Student: The target is the bacterial ribonuclease P protein component.

Its sequence is: MDGPLSLAAAPVDVRSSPLAPKGSRIAGFPKSVRILRSKDFRRVYDHGSRYSGPFFAAFYARVSDADGLAASGPKVGFTAPRSLGGAVVRNRIKRRVREAVRLRLDQLSPQWEIVFNPRRAAIDSPLPDLIREVEKLFLRCNNS

The starting minibinder is: MDDFLELYAIFEQKFGKEEAMYEPPGNLSEFIRLLLAEGITPEEMENEDMQKAAFEAYKRFLAEKRAQ

Predicted structure:
Amino acid sequence: MDGPLSLAAAPVDVRSSPLAPKGSRIAGFPKSVRILRSKDFRRVYDHGSRYSGPFFAAFYARVSDADGLAASGPKVGFTAPRSLGGAVVRNRIKRRVREAVRLRLDQLSPQWEIVFNPRRAAIDSPLPDLIREVEKLFLRCNNS
Amino acid sequence: MDDFLELYAIFEQKFGKEEAMYEPPGNLSEFIRLLLAEGITPEEMENEDMQKAAFEAYKRFLAEKRAQ
């Protein structure tokens, strides 16, 4: 008996887990397209234009030149305050809006950073309606 | 989650489509930073009386900004 409990099973990539739905690994949402740093969220709130719709508010700003020469693609971030509900509810709302965004991200010009503030109405809206709202936002951004 | 982001979202949920509450960009962000500097937390802002006081303080903050 060679040792203590082995961590030999490296954590399975959640995206490749057998428990994940087929095709759940979607290349369109890696860390490179997500806003991750608090300062980047705050910059979008400080300088961005606001979009208001029935399923979310969103704030959008052009990518800062200080972050690099060519945009590596658009960047998106999501928030869900505790006032929306408990953790299960908040995670569900954020996941639904994120999925709608992922399905249309290729329609967003790479110059944009967008922060999404989902509303409670996003919990049970039909996914096509969420997607349509995302398309409206992206058209607004691209025509700016 | 970053306390700035939590507080910002609370105010956004309150003011919603009242676009004047967000103009010009950055006013709400500045006020949120003042709240954080005073040590106010998102947990405290779940209290209704605290929320009402903070929302009214923000309206006064905006009025002062617009009088400049």

Tutor: All structures and binding effects here are predicted by computation, not measured.

Student: What does A9M do, in the binder's first helix?

Tutor: It is expected to hurt. Ala9 rests against the target's Pro81, and with methionine there the binder has no reliable placement. The spot may have room only for a small side chain.

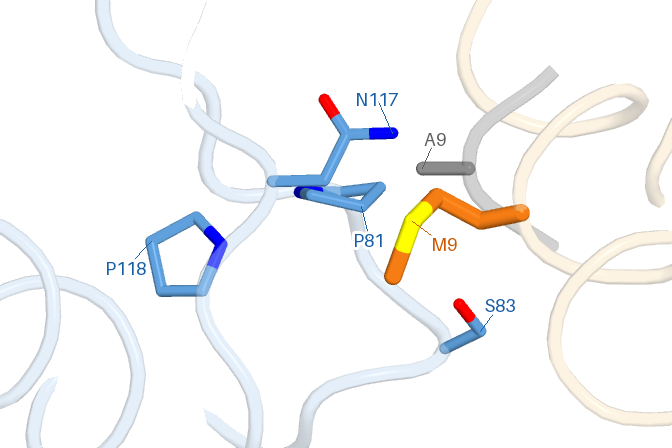
A9M near target Pro81, Ser83, Asn117 and Pro118, with the old side chain gray, the new one orange and target residues blue. The close-ups each come from a single predicted structure, whose polar contacts are dashed; a bond that most other predictions lack is treated as absent in the text.

Student: And G26L, in the second helix?

Tutor: That change is predicted to destabilize the complex. Gly26 makes a backbone-to-backbone hydrogen bond with the target's Asp46, while the leucine variant has no clear bound arrangement. Having no side chain probably lets glycine bring the backbones close.

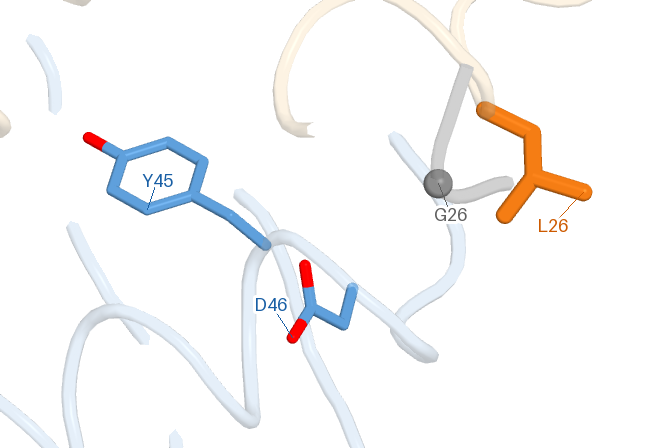
G26L, overlaid on the earlier design's pose, beside target Tyr45 and Asp46.

Student: What about its neighbor, with P25R?

Tutor: Arginine is expected to hurt. Pro25 lies against the target's His47, and the variant's position on the target is uncertain. A long, charged chain may be a poor substitute for a compact ring that stiffens the start of a helix.

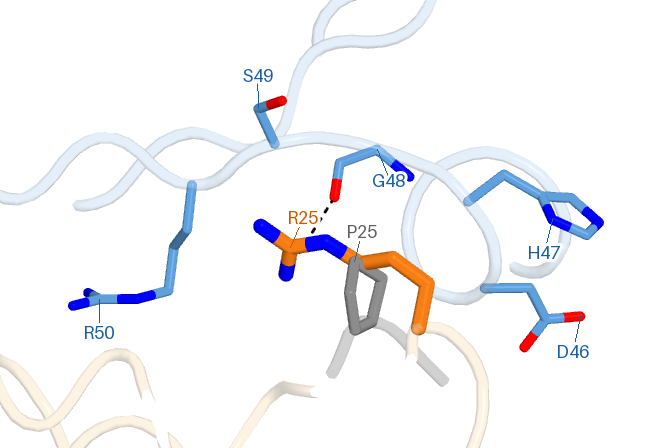
P25R with the target stretch from Asp46 to Arg50.

Student: How does S29M fare, further along that helix?

Tutor: It is predicted to destabilize the complex. Ser29 touches the target's Asp46 and hydrogen-bonds to it. Methionine has no hydroxyl to offer a carboxylate and takes more room, which could be why no dependable docking emerges.

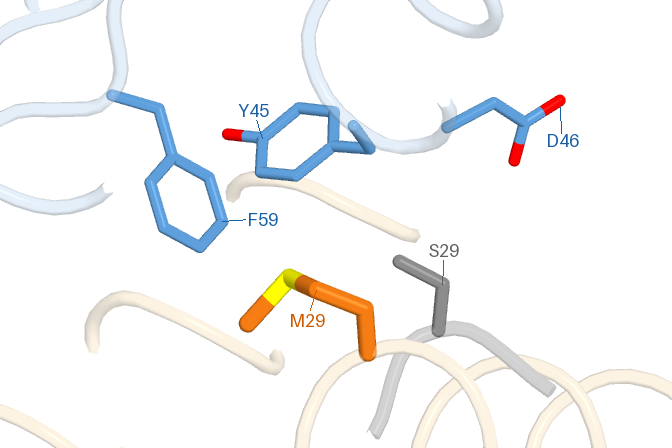
S29M with target Tyr45, Asp46 and Phe59.

Student: What happens with E43Y, in the third helix?

Tutor: This one is expected to hurt. Glu43 forms a salt bridge with the target's Arg82, which neutral tyrosine cannot do. The variant cannot be placed with confidence, so the lost charge pair is only a likely cause.

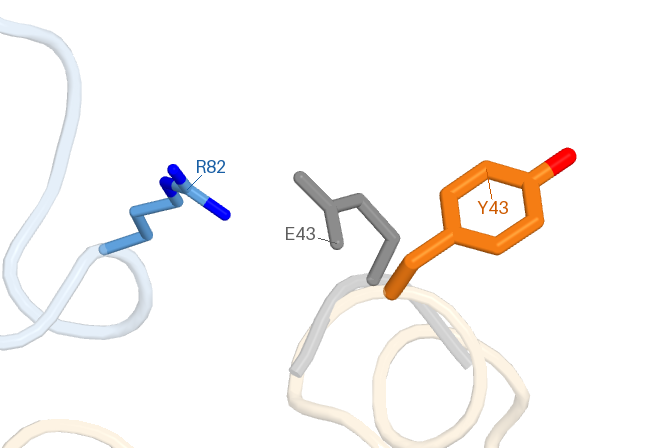
E43Y, overlaid on the earlier design's pose, beside target Arg82.

Student: And F4E, early in the first helix?

Tutor: Glutamate there is predicted to destabilize the complex. Phe4 leans on the target's Arg42 and Tyr45. An acid could in principle pair with that arginine, but no convincing complex appears, suggesting that the ring's broad surface matters more.

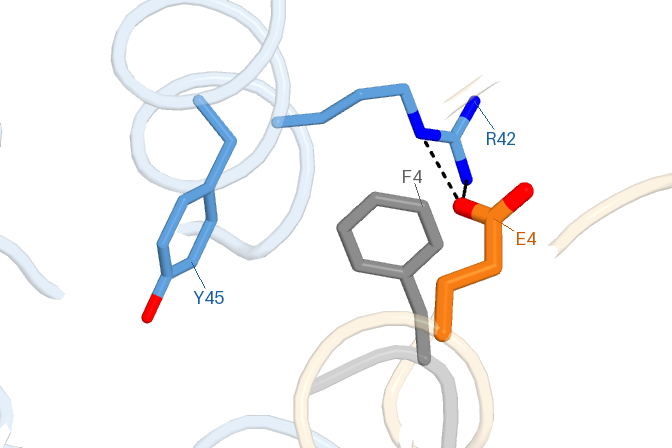
F4E with target Arg42 and Tyr45.

Student: What does the pair G16D/S29Y do?

Tutor: Together they are expected to hurt, so the starting design remains the running best. Gly16, in the loop after the first helix, hydrogen-bonds through its backbone to the target's Arg50, and Ser29 bonds to the target's Asp46. Both positions gain bulk and the binding mode becomes unclear, but neither change can be blamed alone.

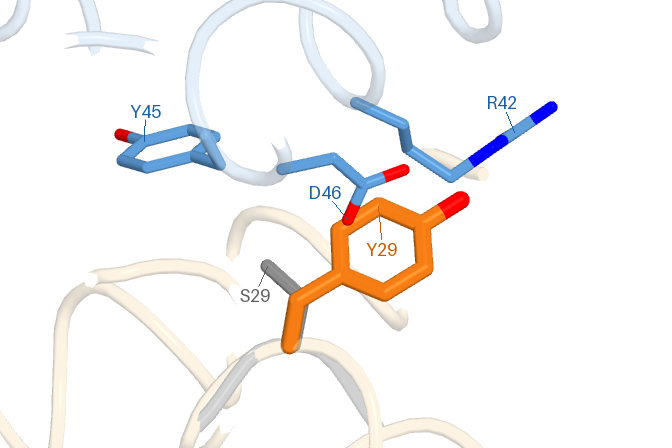
S29Y, overlaid on the earlier design's pose, with target Arg42, Tyr45 and Asp46.

Student: How about L5F, in the first helix?

Tutor: It is expected to make little difference, and it is not kept. Phenylalanine sits against the target's Phe41 and Tyr45 just as leucine does, so this patch seems to accept either hydrophobic shape. Elsewhere, the binder's Glu12 loses its salt bridge to the target's Arg119.

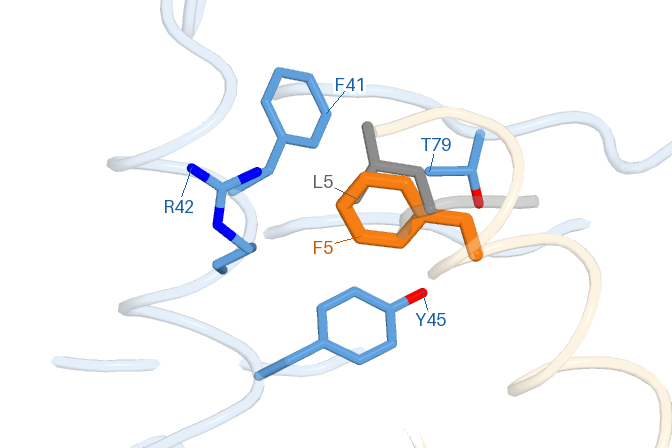
L5F with target Phe41, Arg42, Tyr45 and Thr79.

Student: What comes of Y8F/E12T, in the same helix?

Tutor: The pair is predicted to stabilize the complex, and this variant becomes the running best. Phe8 keeps the tyrosine's contacts with the target's Tyr45 and Phe59. Thr12 gives up the glutamate's salt bridges to target Arg50 and Arg119, still touches Phe59 and now meets Asn117.

Nearby, the binder's Leu5 reaches target Ser38, and its Gln13 trades a hydrogen bond to target Ser83 for contact with Pro81. The binder's Asp2 loses its bond to target Ser38, and its Phe4 leaves target Tyr45. Less polar partners may suit the target's aromatic patch, though the credit cannot be divided between the changes.

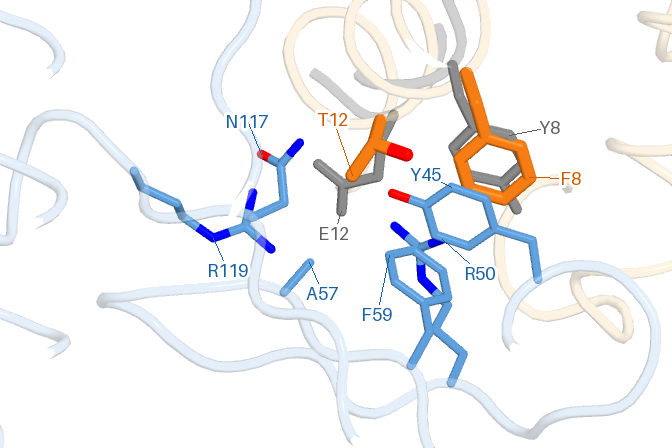
Y8F/E12T with target Tyr45, Arg50, Phe59, Asn117 and Arg119.

Student: On that background, what does L5E do?

Tutor: It is expected to hurt badly. Leu5 nestles against the target's Ser38, Phe41 and Tyr45, and the glutamate variant finds no trustworthy fit. Burying a charge against aromatic rings is probably costly.

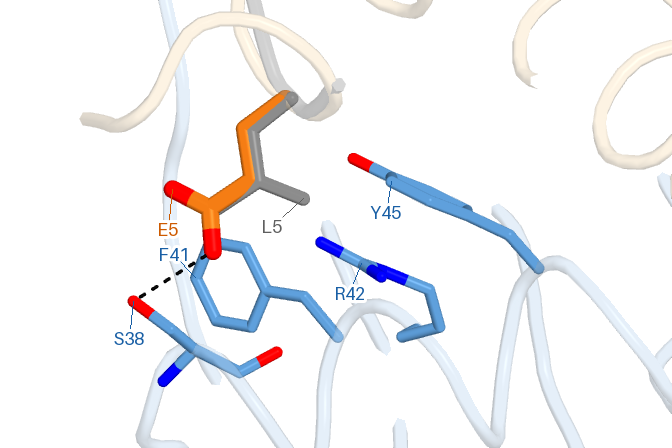
L5E with target Ser38, Phe41, Arg42 and Tyr45.

Student: And K17D, in the loop after the first helix?

Tutor: This change is expected to help, and it is carried forward. Lys17 has no lasting contact with the target, whereas Asp17 forms a salt bridge with the target's Arg119. Reversing the charge seems to give an idle position a complementary partner.

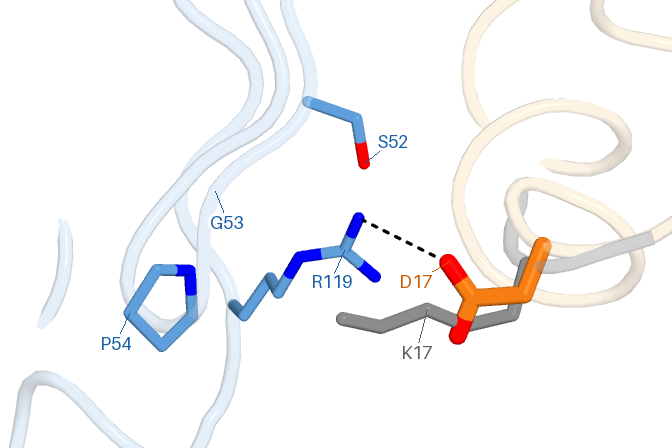
K17D with target Ser52, Gly53, Pro54 and Arg119.

Student: What does L5E do with Asp17 in place?

Tutor: It is again predicted to destabilize the complex severely. This time the contacts can be read: Glu5 hydrogen-bonds to the target's Ser38 and touches Phe41, but lacks leucine's contact with Tyr45. The binder's Glu6 also gains a salt bridge to target Arg82. These polar gains apparently cannot replace hydrophobic packing.

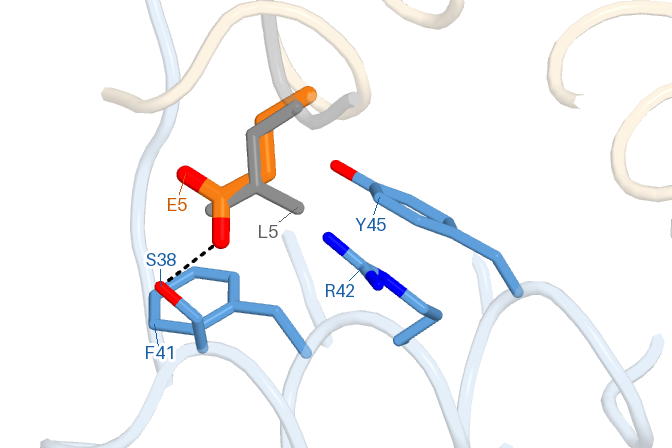
L5E among target Ser38, Phe41, Arg42 and Tyr45.

Student: What about R33H, in the second helix?

Tutor: Histidine is expected to hurt a great deal. Arg33 forms a salt bridge with the target's Asp46, despite lying near the target's similarly charged Arg42. His33 loses the bridge and only grazes Arg42, while binder Glu6 gains a bridge to target Arg82. Reaching Asp46 with a long, positive side chain seems well worth some repulsion.

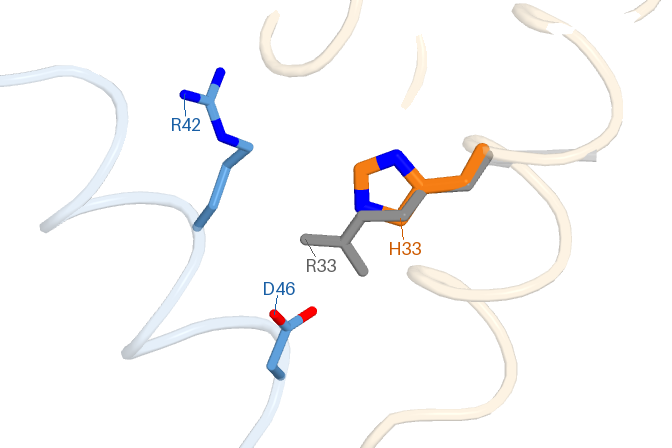
R33H with target Arg42 and Asp46.

Student: How does Q13N turn out, late in the first helix?

Tutor: It is predicted to stabilize the complex and joins the running best. By this stage Gln13 touches the target's Pro81 and Asn117, and hydrogen-bonds to Asn117 and the backbone of Pro118. The shorter Asn13 keeps only the Pro81 contact, so the contacts do not explain the gain.

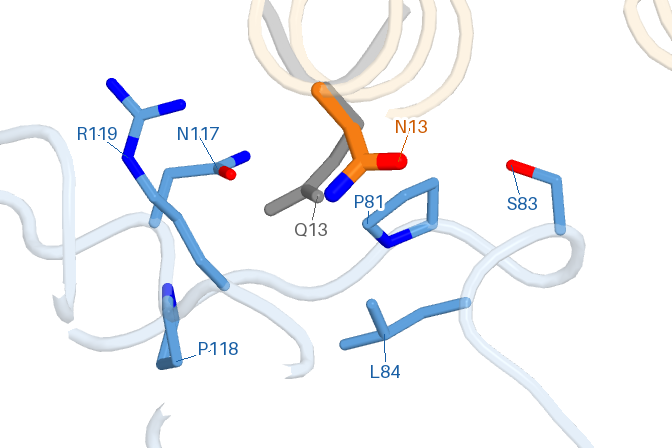
Q13N with target Pro81, Ser83, Asn117 and Pro118.

Student: And T12L/S29T?

Tutor: That combination is expected to hurt considerably. Thr12 sits against the target's Phe59 and Asn117, and Ser29 hydrogen-bonds to the target's Asp46. With both enlarged, the binder has no well-defined seat. Crowding is plausible, but it could arise at either position.

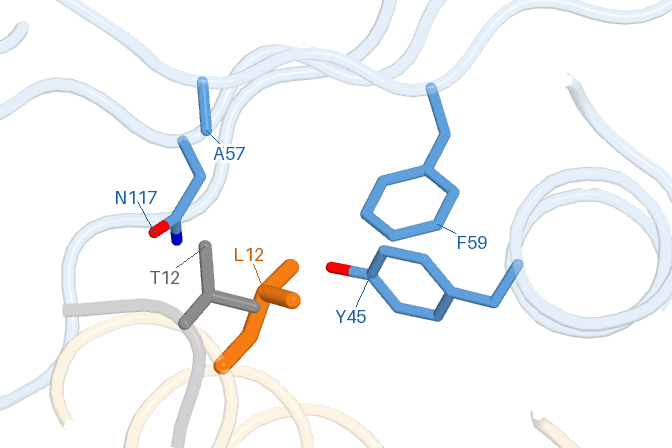
T12L with target Tyr45, Ala57, Phe59 and Asn117.

Student: What does Y22N do, in the loop before the second helix?

Tutor: Asparagine is expected to help, giving a new running best. Tyr22 lies against the target's Arg50, whereas Asn22 hydrogen-bonds to it. An amide oxygen is a good acceptor for arginine, and may suit this spot better than a bulky ring.

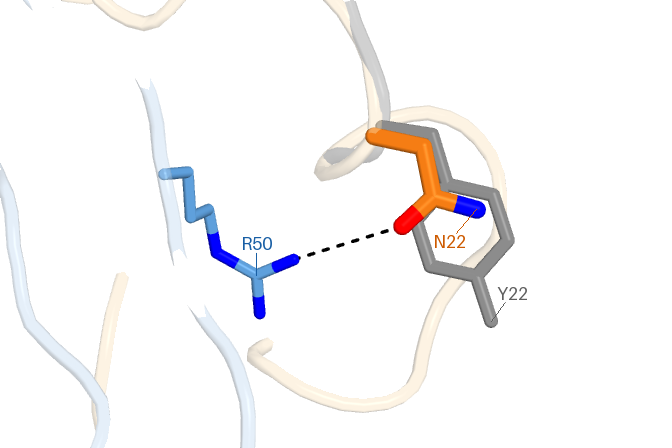
Y22N beside target Arg50.

Student: How about P25N?

Tutor: It is predicted to destabilize the complex sharply. In the running best, Pro25 fits against the target's Gly48, Ser49 and Phe59, and with asparagine no credible bound structure emerges. As with arginine earlier, losing proline's rigidity or its nonpolar surface could be responsible.

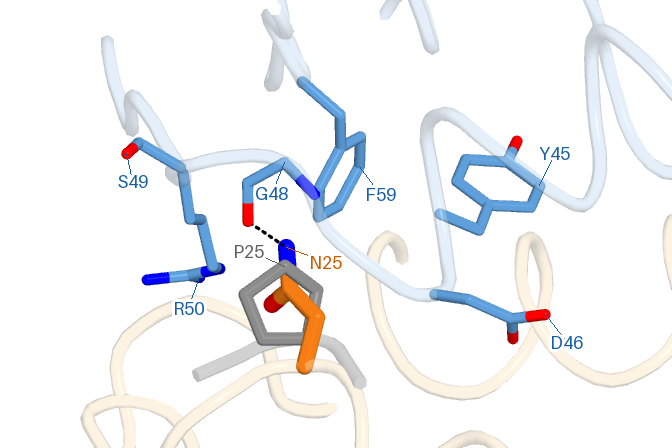
P25N with target Tyr45, Gly48, Ser49 and Phe59.

Student: What is the effect of G16W?

Tutor: Tryptophan is expected to hurt. It keeps glycine's backbone hydrogen bond to the target's Arg50, adds a bond to Ser52 and spreads over target Phe56, Ala57 and Arg119. Those added contacts do not account for the result. Perhaps the loop needs a backbone shape that glycine adopts more easily.

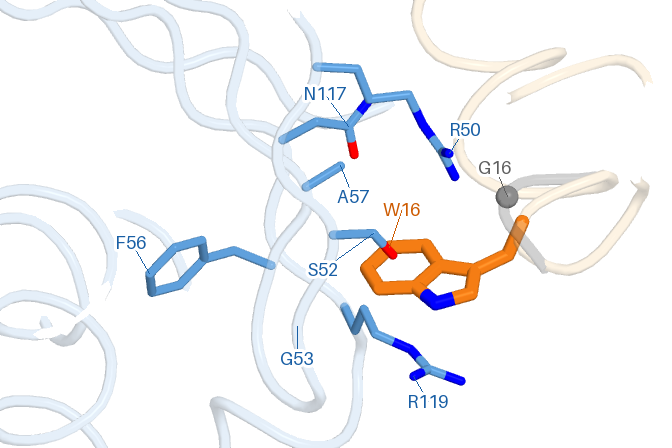
G16W with target Arg50, Ser52, Phe56, Ala57 and Arg119.

Student: And F8I?

Tutor: This change is predicted to destabilize the complex greatly. Phe8 spans the target's Tyr45 and Phe59, but Ile8 reaches only Tyr45. The binder's Thr12 and Pro25 also lose Phe59, and Pro25 leaves target Ser49. The binder's loop gains hydrogen bonds from Gly16 and Asp17 to target Ser52, and its Met21 meets target Arg50, without making up the loss. The ring may hold together the whole cluster around Phe59.

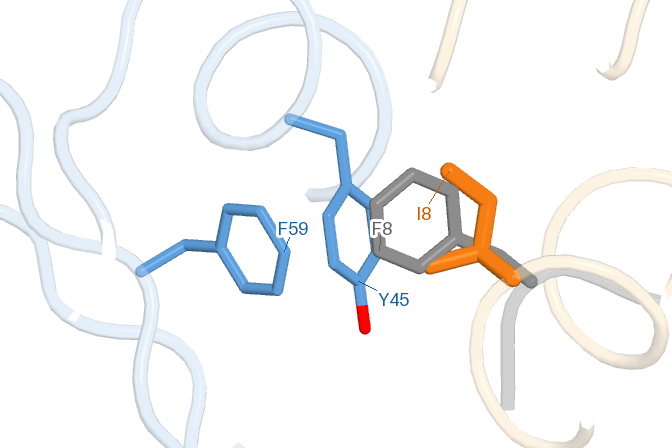
F8I with target Tyr45 and Phe59.

Student: Which design comes out best overall?

Tutor: The one carrying Y8F/E12T/Q13N/K17D/Y22N. Together these changes are predicted to stabilize the complex greatly relative to the start, and the interface is modelled with confidence.

Its sequence is: MDDFLELFAIFTNKFGDEEAMNEPPGNLSEFIRLLLAEGITPEEMENEDMQKAAFEAYKRFLAEKRAQ

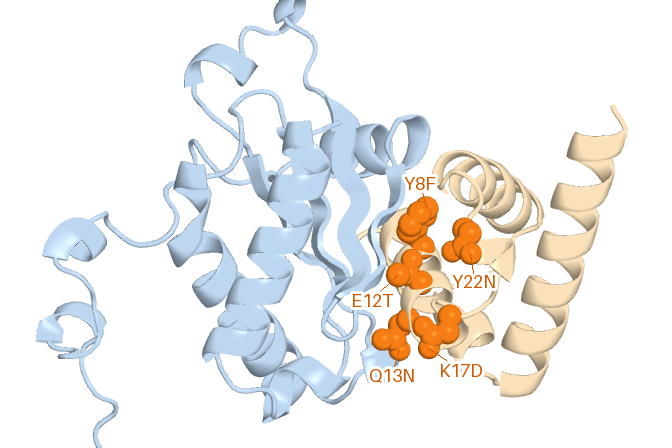
The whole final complex, with the target pale blue, the binder pale orange and side chains that differ from the start as orange spheres.

Student: So what does this target want from a binder?

Tutor: The predictions favor hydrophobic cover for the target's Phe41, Tyr45 and Phe59. On the binder, that means leucine or phenylalanine at position 5, an aromatic ring at 8 and proline at 25, with Phe4 alongside on target Arg42. They also favor compact residues at several contact points: Ala9 and Asn13 at target Pro81, Gly16 in the loop, and Gly26 and Ser29 by target Tyr45 and Asp46. The binder's Thr12 is favored too, though its gain appears only in company with Phe8.

Around that center, the predictions favor matched polar partners. The binder's Asp17, Asn22, Arg33 and Glu43 meet the target's Arg119, Arg50, Asp46 and Arg82, respectively. They argue against an acid at binder position 4 or 5, added bulk at 9, 16, 26 or 29, and giving up the ring at 8, the proline at 25 or the salt bridges at 33 and 43. Extra contacts alone are no assurance of better predicted binding.